Replacements in a minibinder directed against UPF0102 protein CL831_04130

The target was UPF0102 protein CL831_04130 from Bacteroidota, with the sequence: MKMTSSETGRRGELFAEKYLQSIGFKIIDKNWRWRKCEIDIVAIHNGMVVFLEVKTRGSRAIDEGVVVKQGQRQRIVVAASAYLAMKVTGNIECRFDVVRVRMSKGGWRLDHIQDVFEGASI

The starting minibinder had the sequence: QLFSRKGRIASFEVYGVTEEMLLALFAGELSDEQLDKMFKKAGISEKDRKELRKEYRKNMPAFFELLNEILDQ

Predicted complex (target, then binder):
């Protein structure tokens, strides 16, 4: 199976979306951009706003222990803060998750890593 | 900061499935027979397959958690 890198990314995001919906996430926004930052998925789950990054095989998941680099973390927190200020009313708890989707010949792997920005309160 | 081992909700691999079957899996639409065939290919015991089928029908989040626990064994 041959796919371009943009096709691989789109399919990975589709699978992540369907997985999240299957476990009760309500997706309210996708590919939300603010300044130089982007949030792949914004969802509601159990009364909490969840900001998600989707990583595919092109995302360089080289080290399973490092899911978000320091500079990326800062940009994501800034974008999430802007999202909450502009799109969400009231005080609502939030968290940051990562979904990693890898496709291979005859199989696929999904990892959902919850609350990757420990203590992230906006 | 290291988070890969904390907070995981699902971490699993599935072999021998088409995209259509994968989408059907997430939609809750696979039959017991289809699930069993998929899990046998993954080497999952009959006892564990019975519990997985039960959770699939009842509670999708619990299904993925159980699958993750079984595959990490």
């Amino acid at each position: 199976m041959k796919m371009t890198s943009s096709e691989t990314g789109r399919r990975g995001e589709l699978f992540a979306e369907k997985y999240l919906q299957s476990i009760g996430f309500k997706i309210i926004d996708k590919n939300w951009r603010w300044r130089k930052c982007e949030i792949d998925i914004v969802a509601i789950h159990n009364g909490m706003v969840v900001f998600l990054e989707v990583k595919t095989r092109g995302s360089r998941a080289i080290d399973e222990g490092v899911v978000v680099k320091q500079g990326q973390r800062q940009r994501i927190v800034v974008a999430a803060s802007a999202y909450l200020a502009m799109k969400v009313t009231g005080n609502i708890e939030c968290r940051f998750d990562v979904v990693r989707v890898r496709m291979s010949k005859g199989g696929w792997r999904l990892d959902h890593i919850q609350d990757v920005f420990e203590g992230a309160s906006i | 900061q290291l988070f890969s081992r904390k907070g995981r909700i699902a971490s699993f691999e599935v072999y021998g499935v088409t995209e259509e079957m994968l989408l059907a899996l997430f939609a809750g639409e696979l039959s017991d027979e289809q699930l069993d065939k998929m899990f046998k290919k993954a080497g999952i015991s009959e006892k564990d397959r019975k519990e997985l089928r039960k959770e699939y029908r009842k509670n999708m989040p619990a299904f993925f958690e159980l699958l993750n626990e079984i595959l990490d064994q």

All structures and binding outcomes described here were computed by prediction rather than measured.

The first mutant, p.Tyr15Ile, was predicted to be tolerated, with no change in binding. Both side chains, on the binder's first strand, only grazed target Gly106 and Gly107, so the aromatic ring appeared dispensable. A salt bridge from binder Glu13 to target Arg109 disappeared without evident cost. The starting design remained the parent.

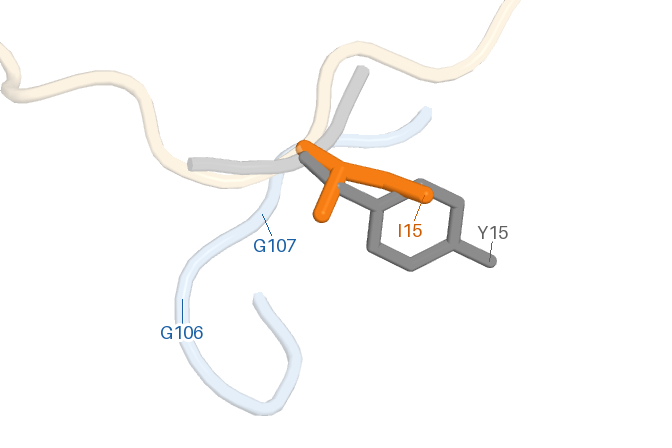
p.Tyr15Ile near target Gly106 and Gly107, with the old side chain gray, the new one orange and target residues blue. Dashes in these pictures mark polar contacts in a single prediction; a bond that most other predictions lack is treated as absent in the text.

The replacement p.Val14Leu was predicted to strengthen binding. Leucine preserved this strand position's main-chain hydrogen bond with target Trp108, and binder Val17, in the following loop, gained a backbone hydrogen bond to the same tryptophan. The longer side chain may have helped indirectly, by settling the end of the strand. This mutant became the parent.

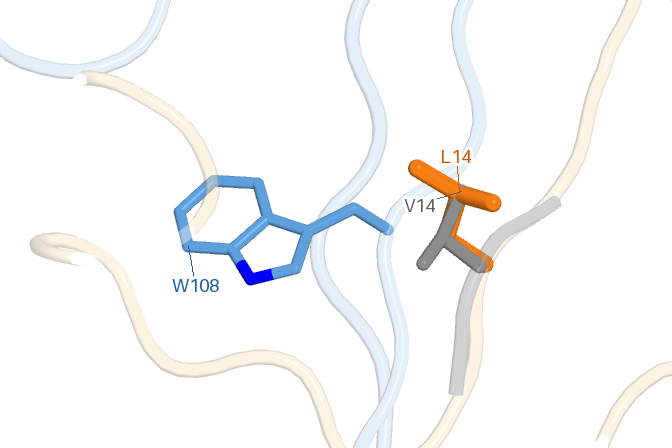
p.Val14Leu beside target Trp108.

With p.Gln1Asp, predicted affinity was unchanged. Neither residue at the binder's N-terminus made a lasting target contact, which probably left the new negative charge without a partner. Binder Glu19 gained packing against target Arg11, but the parent was kept.

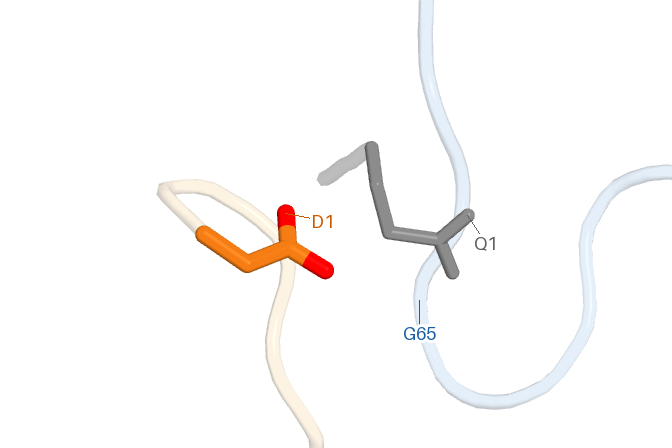
p.Gln1Asp near target Gly65, with the old binder superposed on the new pose.

The mutant p.Leu2Val/p.Phe12Tyr was predicted to be neutral and was not retained. In the N-terminal loop, Leu2 had brushed target Val116, whereas Val2 rested against target Val66. On the strand, Tyr12 kept phenylalanine's packing and main-chain bond with target Leu110 and also reached target Tyr19 and Trp108. The pose shifted: the main-chain bond to target Gln114 passed from binder Gly7 to Arg8, and binder Ile9 left target His112 for Ile113. These gains and losses may have balanced.

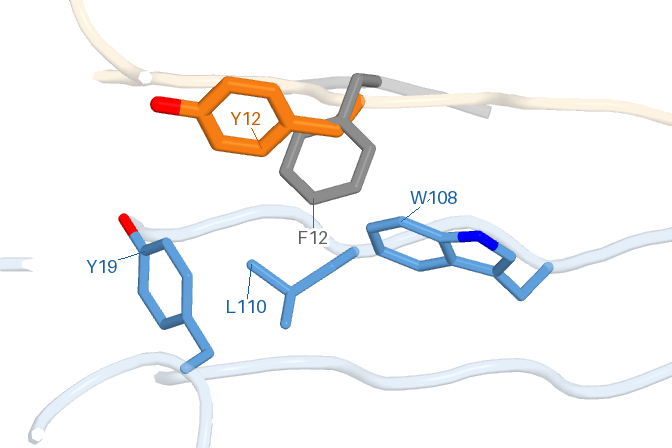
p.Phe12Tyr with target Tyr19, Trp108 and Leu110.

Predicted affinity fell with p.Ile9Phe/p.Glu19Trp, which was discarded. In the parent, strand residue Ile9 had bonded to the main chain of target His112 and lain against His112 and Gln114. Binder Glu19, in the first helix, had formed a salt bridge with target Arg11 and touched target Phe15. The mutant could not be placed reliably, so its contacts were unknown. Added bulk or the lost charge could have been responsible, and the replacements could not be judged separately.

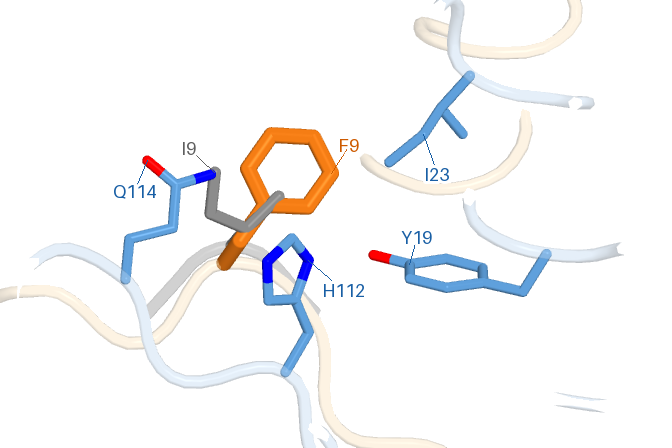
p.Ile9Phe with target Tyr19, Ile23, His112 and Gln114.

The pair p.Ser4Ala/p.Ile9Leu was predicted to be tolerated, without benefit. Loop residue Ser4 had scarcely reached target Glu118, while Ala4 lay against target Val116. Leu9 still touched target His112 but lost isoleucine's main-chain bond to it and the packing on Gln114. Those interactions seemed dispensable, or were offset by the alanine. The parent stood.

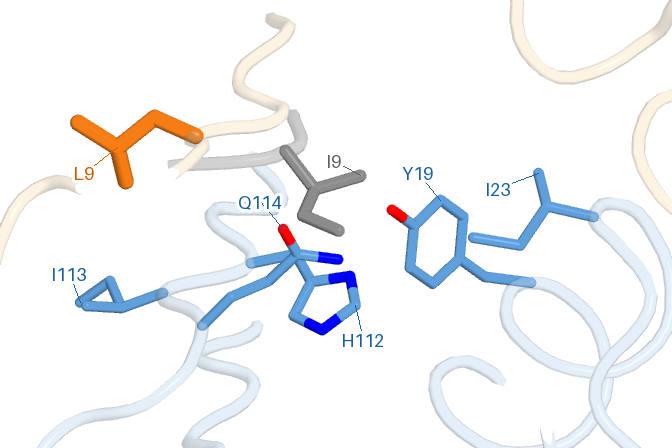
p.Ile9Leu with target His112, Ile113 and Gln114.

The replacement p.Glu19Lys was predicted to weaken binding and was dropped. No dependable pose emerged. Lysine put a positive charge where the binder's glutamate had paired with target Arg11, so repulsion was plausible. Both mutants that removed this acid had fared worse, suggesting that the salt bridge mattered.

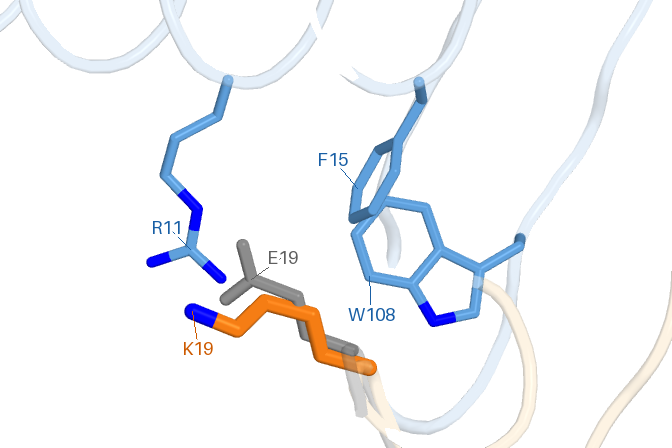
p.Glu19Lys with target Arg11, Phe15 and Trp108.

For p.Phe3His, predicted affinity stayed level. The phenylalanine, in the N-terminal loop, had leaned on target Ile113, whereas the more polar histidine found no consistent partner. That hydrophobic contact apparently contributed little, and the parent was kept.

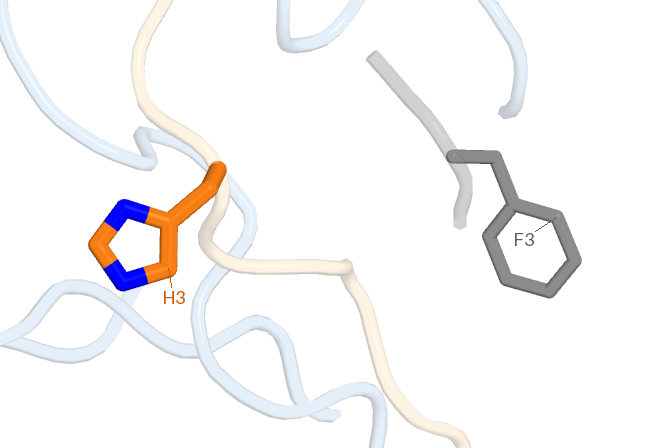
p.Phe3His, with the old binder superposed on the new pose and no target residue near enough to draw.

The mutant p.Leu22Asn was predicted to be severely damaging and was rejected. From the binder's first helix, Leu22 had nestled against target Phe15 and Trp108; with asparagine, the complex could not be modelled with confidence. A short, polar amide was probably a poor substitute for a hydrocarbon side chain against these aromatic rings.

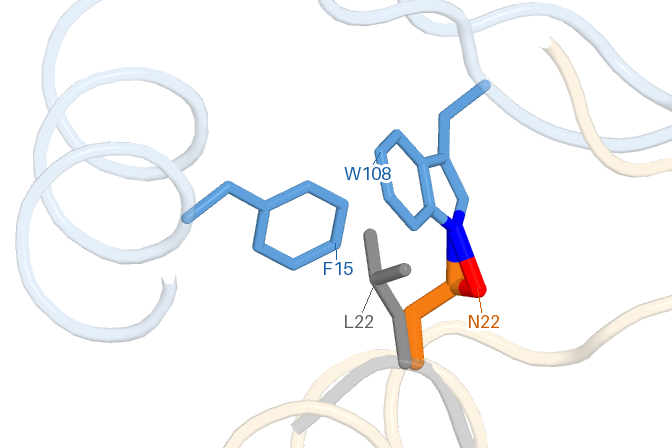
p.Leu22Asn with target Phe15 and Trp108.

Predicted binding neither strengthened nor weakened with p.Phe3Tyr, which was not adopted. Tyrosine lay against target Asp63 instead of Ile113. As with histidine, the change of contact made no difference, consistent with a mobile, weakly anchored binder terminus.

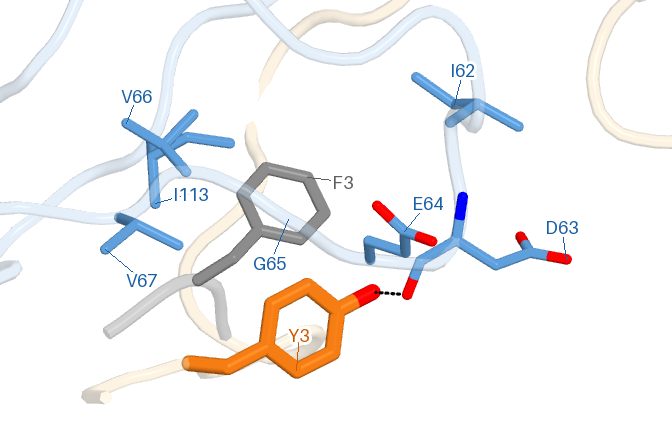
p.Phe3Tyr with target Asp63, Ile113 and neighbouring residues.

Predicted affinity rose sharply with p.Ala10Ile/p.Tyr15Ile, which became the parent. Ile10, on the strand, kept alanine's main-chain bond with target His112 but not its packing on target Tyr19, which binder Phe12 now contacted. Ile15 still only skimmed target Gly106 and Gly107. Binder Arg8 took over the main-chain bond to target Gln114 from Gly7, and binder Ile9 moved from target His112 to Ile113. Because p.Tyr15Ile had been neutral on the starting design, Ile10 was the likelier contributor, although it was never tested alone. Its β-branched side chain may have stabilized the strand. Similar rearrangements had brought no gain in p.Leu2Val/p.Phe12Tyr, so the contacts did not fully explain the result.

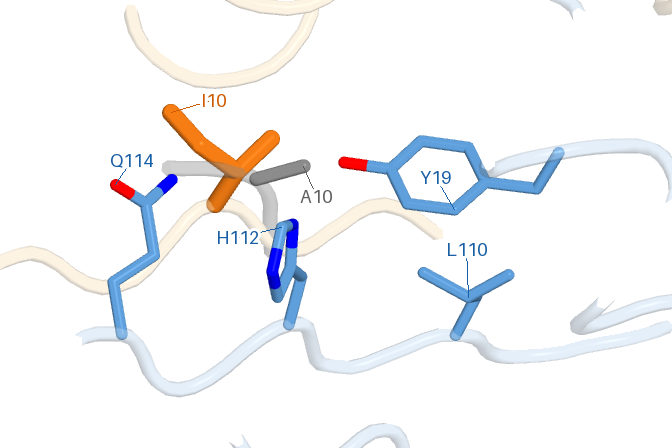
p.Ala10Ile with target Tyr19, Leu110, His112 and Gln114.

The combination p.Glu13Ile/p.Met60Leu was predicted to weaken binding greatly and was discarded. Strand residue Glu13 had made a hydrogen bond to target Ser104 and a salt bridge with Arg109; isoleucine kept only the packing against Arg109. In the binder's fourth helix, Leu60 touched target Ser22 as methionine had. The lost polar interactions were the visible difference, but neither replacement could be blamed from this mutant alone.

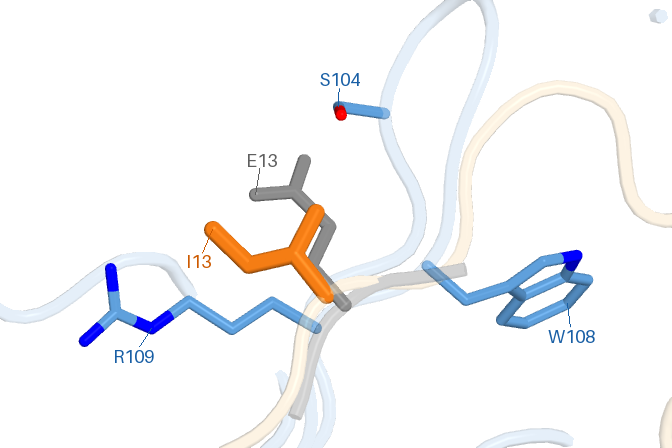
p.Glu13Ile with target Ser104, Trp108 and Arg109.

The mutant p.Arg8Lys/p.Leu71Gln was predicted to be advantageous and became the parent. Lys8, in the loop before the strand, retained the main-chain bond with target Gln114 and also packed against that residue. Position 71, in the fourth helix, had no persistent target contact as leucine or glutamine. Either the lysine's fit or an indirect effect of the more polar helix could have helped. The gain came despite binder Glu13 losing its packing and salt bridge with target Arg109.

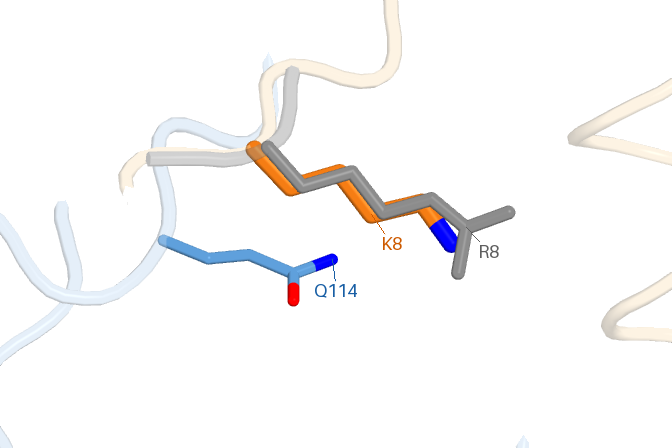
p.Arg8Lys beside target Gln114.

On its own, p.Met60Leu was predicted to be tolerated. Both residues met target Ser22 from the fourth helix, suggesting that either medium-sized hydrophobic side chain sufficed. The parent was unchanged.

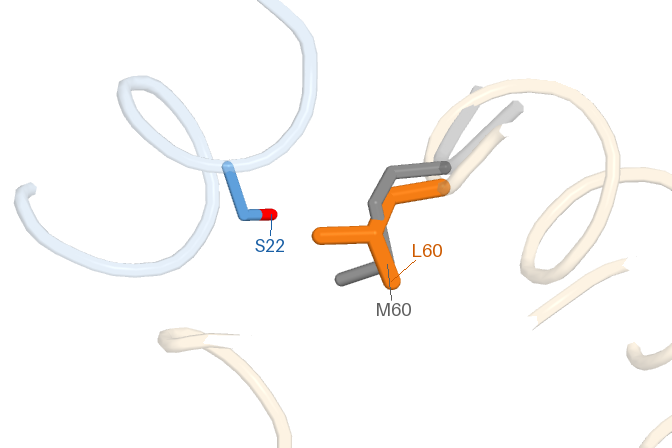
p.Met60Leu beside target Ser22.

Predicted affinity also held steady with p.Ile9Val/p.Met60Leu, which was not retained. Valine preserved the binder strand's contact with target Ile113, and Leu60 again touched target Ser22. Both replacements conserved hydrophobic character.

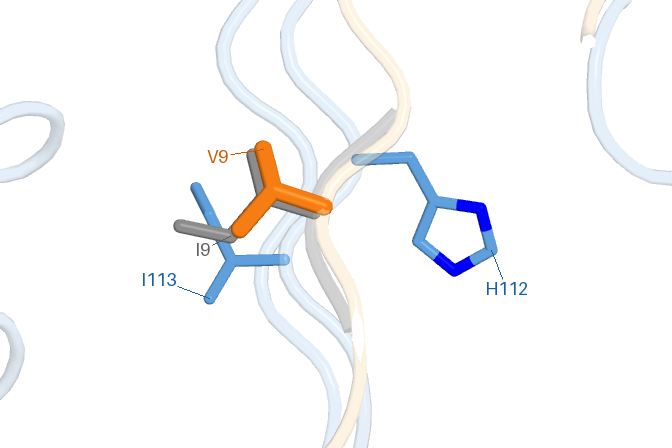
p.Ile9Val with target His112 and Ile113.

The single replacement p.Ile9Val was predicted to be neutral, leaving the parent in place. Valine, β-branched like isoleucine, still reached target Ile113, so the extra carbon appeared unnecessary.

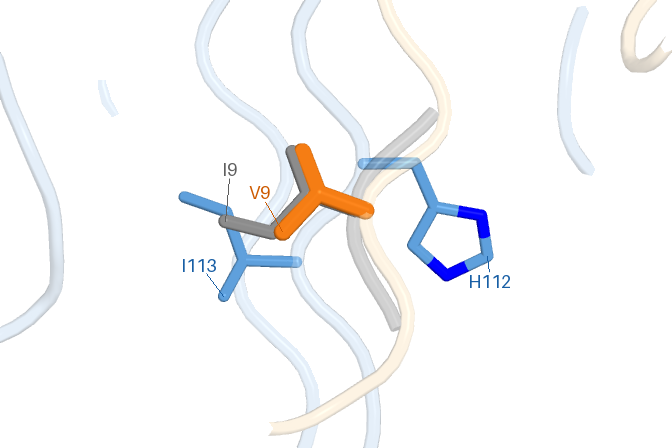
p.Ile9Val, as a single replacement, with target His112 and Ile113.

Alone, p.Glu13Ile was predicted to be tolerated but was not adopted. It exchanged a hydrogen bond to target Ser104 for packing on Arg109. Thus neither part of p.Glu13Ile/p.Met60Leu was damaging on this parent, which already lacked the Arg109 salt bridge. The earlier fall may have depended on the older background or on the combination. The bridge alone was an inadequate explanation, since other mutants had lost it without penalty.

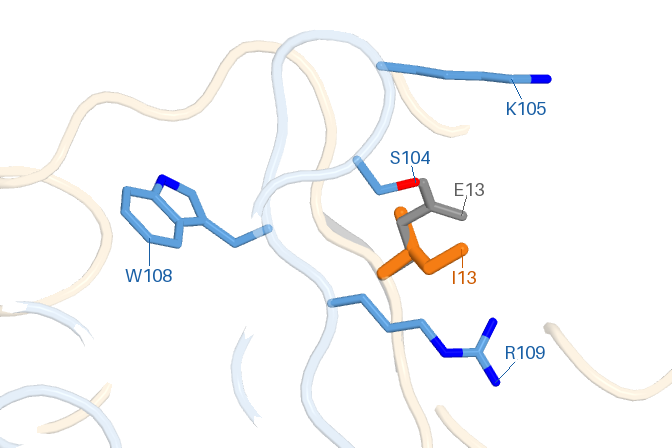
p.Glu13Ile with target Ser104, Lys105, Trp108 and Arg109.

The replacement p.Phe12Gln was predicted to be damaging and was rejected. Glutamine maintained the strand's main-chain bond with target Leu110 but lost the packing on target Tyr19 and Leu110, and binder Lys8 no longer packed against target Gln114. New contacts from binder Arg5 to target Gly65 and a restored salt bridge from binder Glu13 to target Arg109 did not compensate. Since tyrosine had been tolerated in a double mutant, this pocket seemed to favor an aromatic ring.

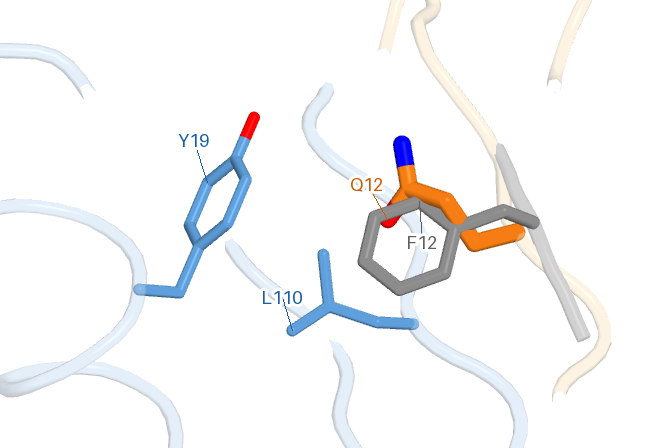
p.Phe12Gln with target Tyr19 and Leu110.

The best design was p.Arg8Lys/p.Ala10Ile/p.Val14Leu/p.Tyr15Ile/p.Leu71Gln, which had a confidently modelled interface and was predicted to bind far more strongly than the start. Its sequence was: QLFSRKGKIISFELIGVTEEMLLALFAGELSDEQLDKMFKKAGISEKDRKELRKEYRKNMPAFFELLNEIQDQ

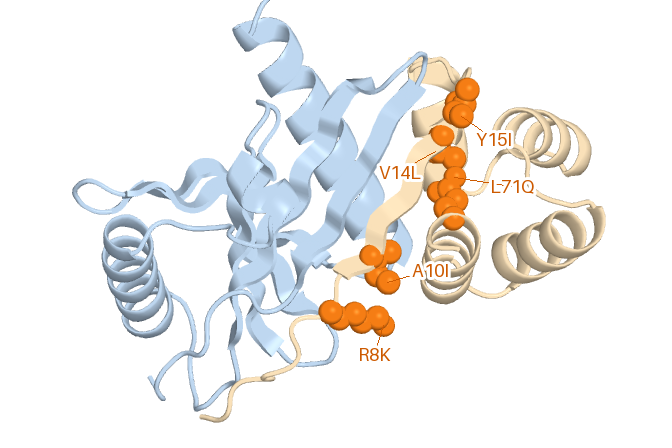
The final complex, with the target pale blue, the binder pale orange and side chains differing from the start as orange spheres.

Overall, the predictions favored a binder strand paired with the target's strand edge, with binder residues 8, 10, 12, 14 and 16 bonding through the main chain to target Gln114, His112, Leu110, Trp108 and Gly106, respectively. Along this stretch they favored leucine at 14, an aromatic residue at 12, isoleucine or valine at 9 and, less certainly, isoleucine at 10 and lysine at 8. In the binder's first helix, they favored an acid at 19 facing target Arg11 and a hydrophobic residue at 22 against target Phe15 and Trp108. Binder Leu23, Phe26, Pro61 and Phe64, never varied, covered the target helix from Leu14 to Ile23, while methionine or leucine served at binder position 60. Changes at the binder's N-terminus offered little. The predictions disfavored polar amides at binder positions 12 and 22 and a positive charge at 19, and cautioned against combining p.Glu13Ile with p.Met60Leu or p.Ile9Phe with p.Glu19Trp.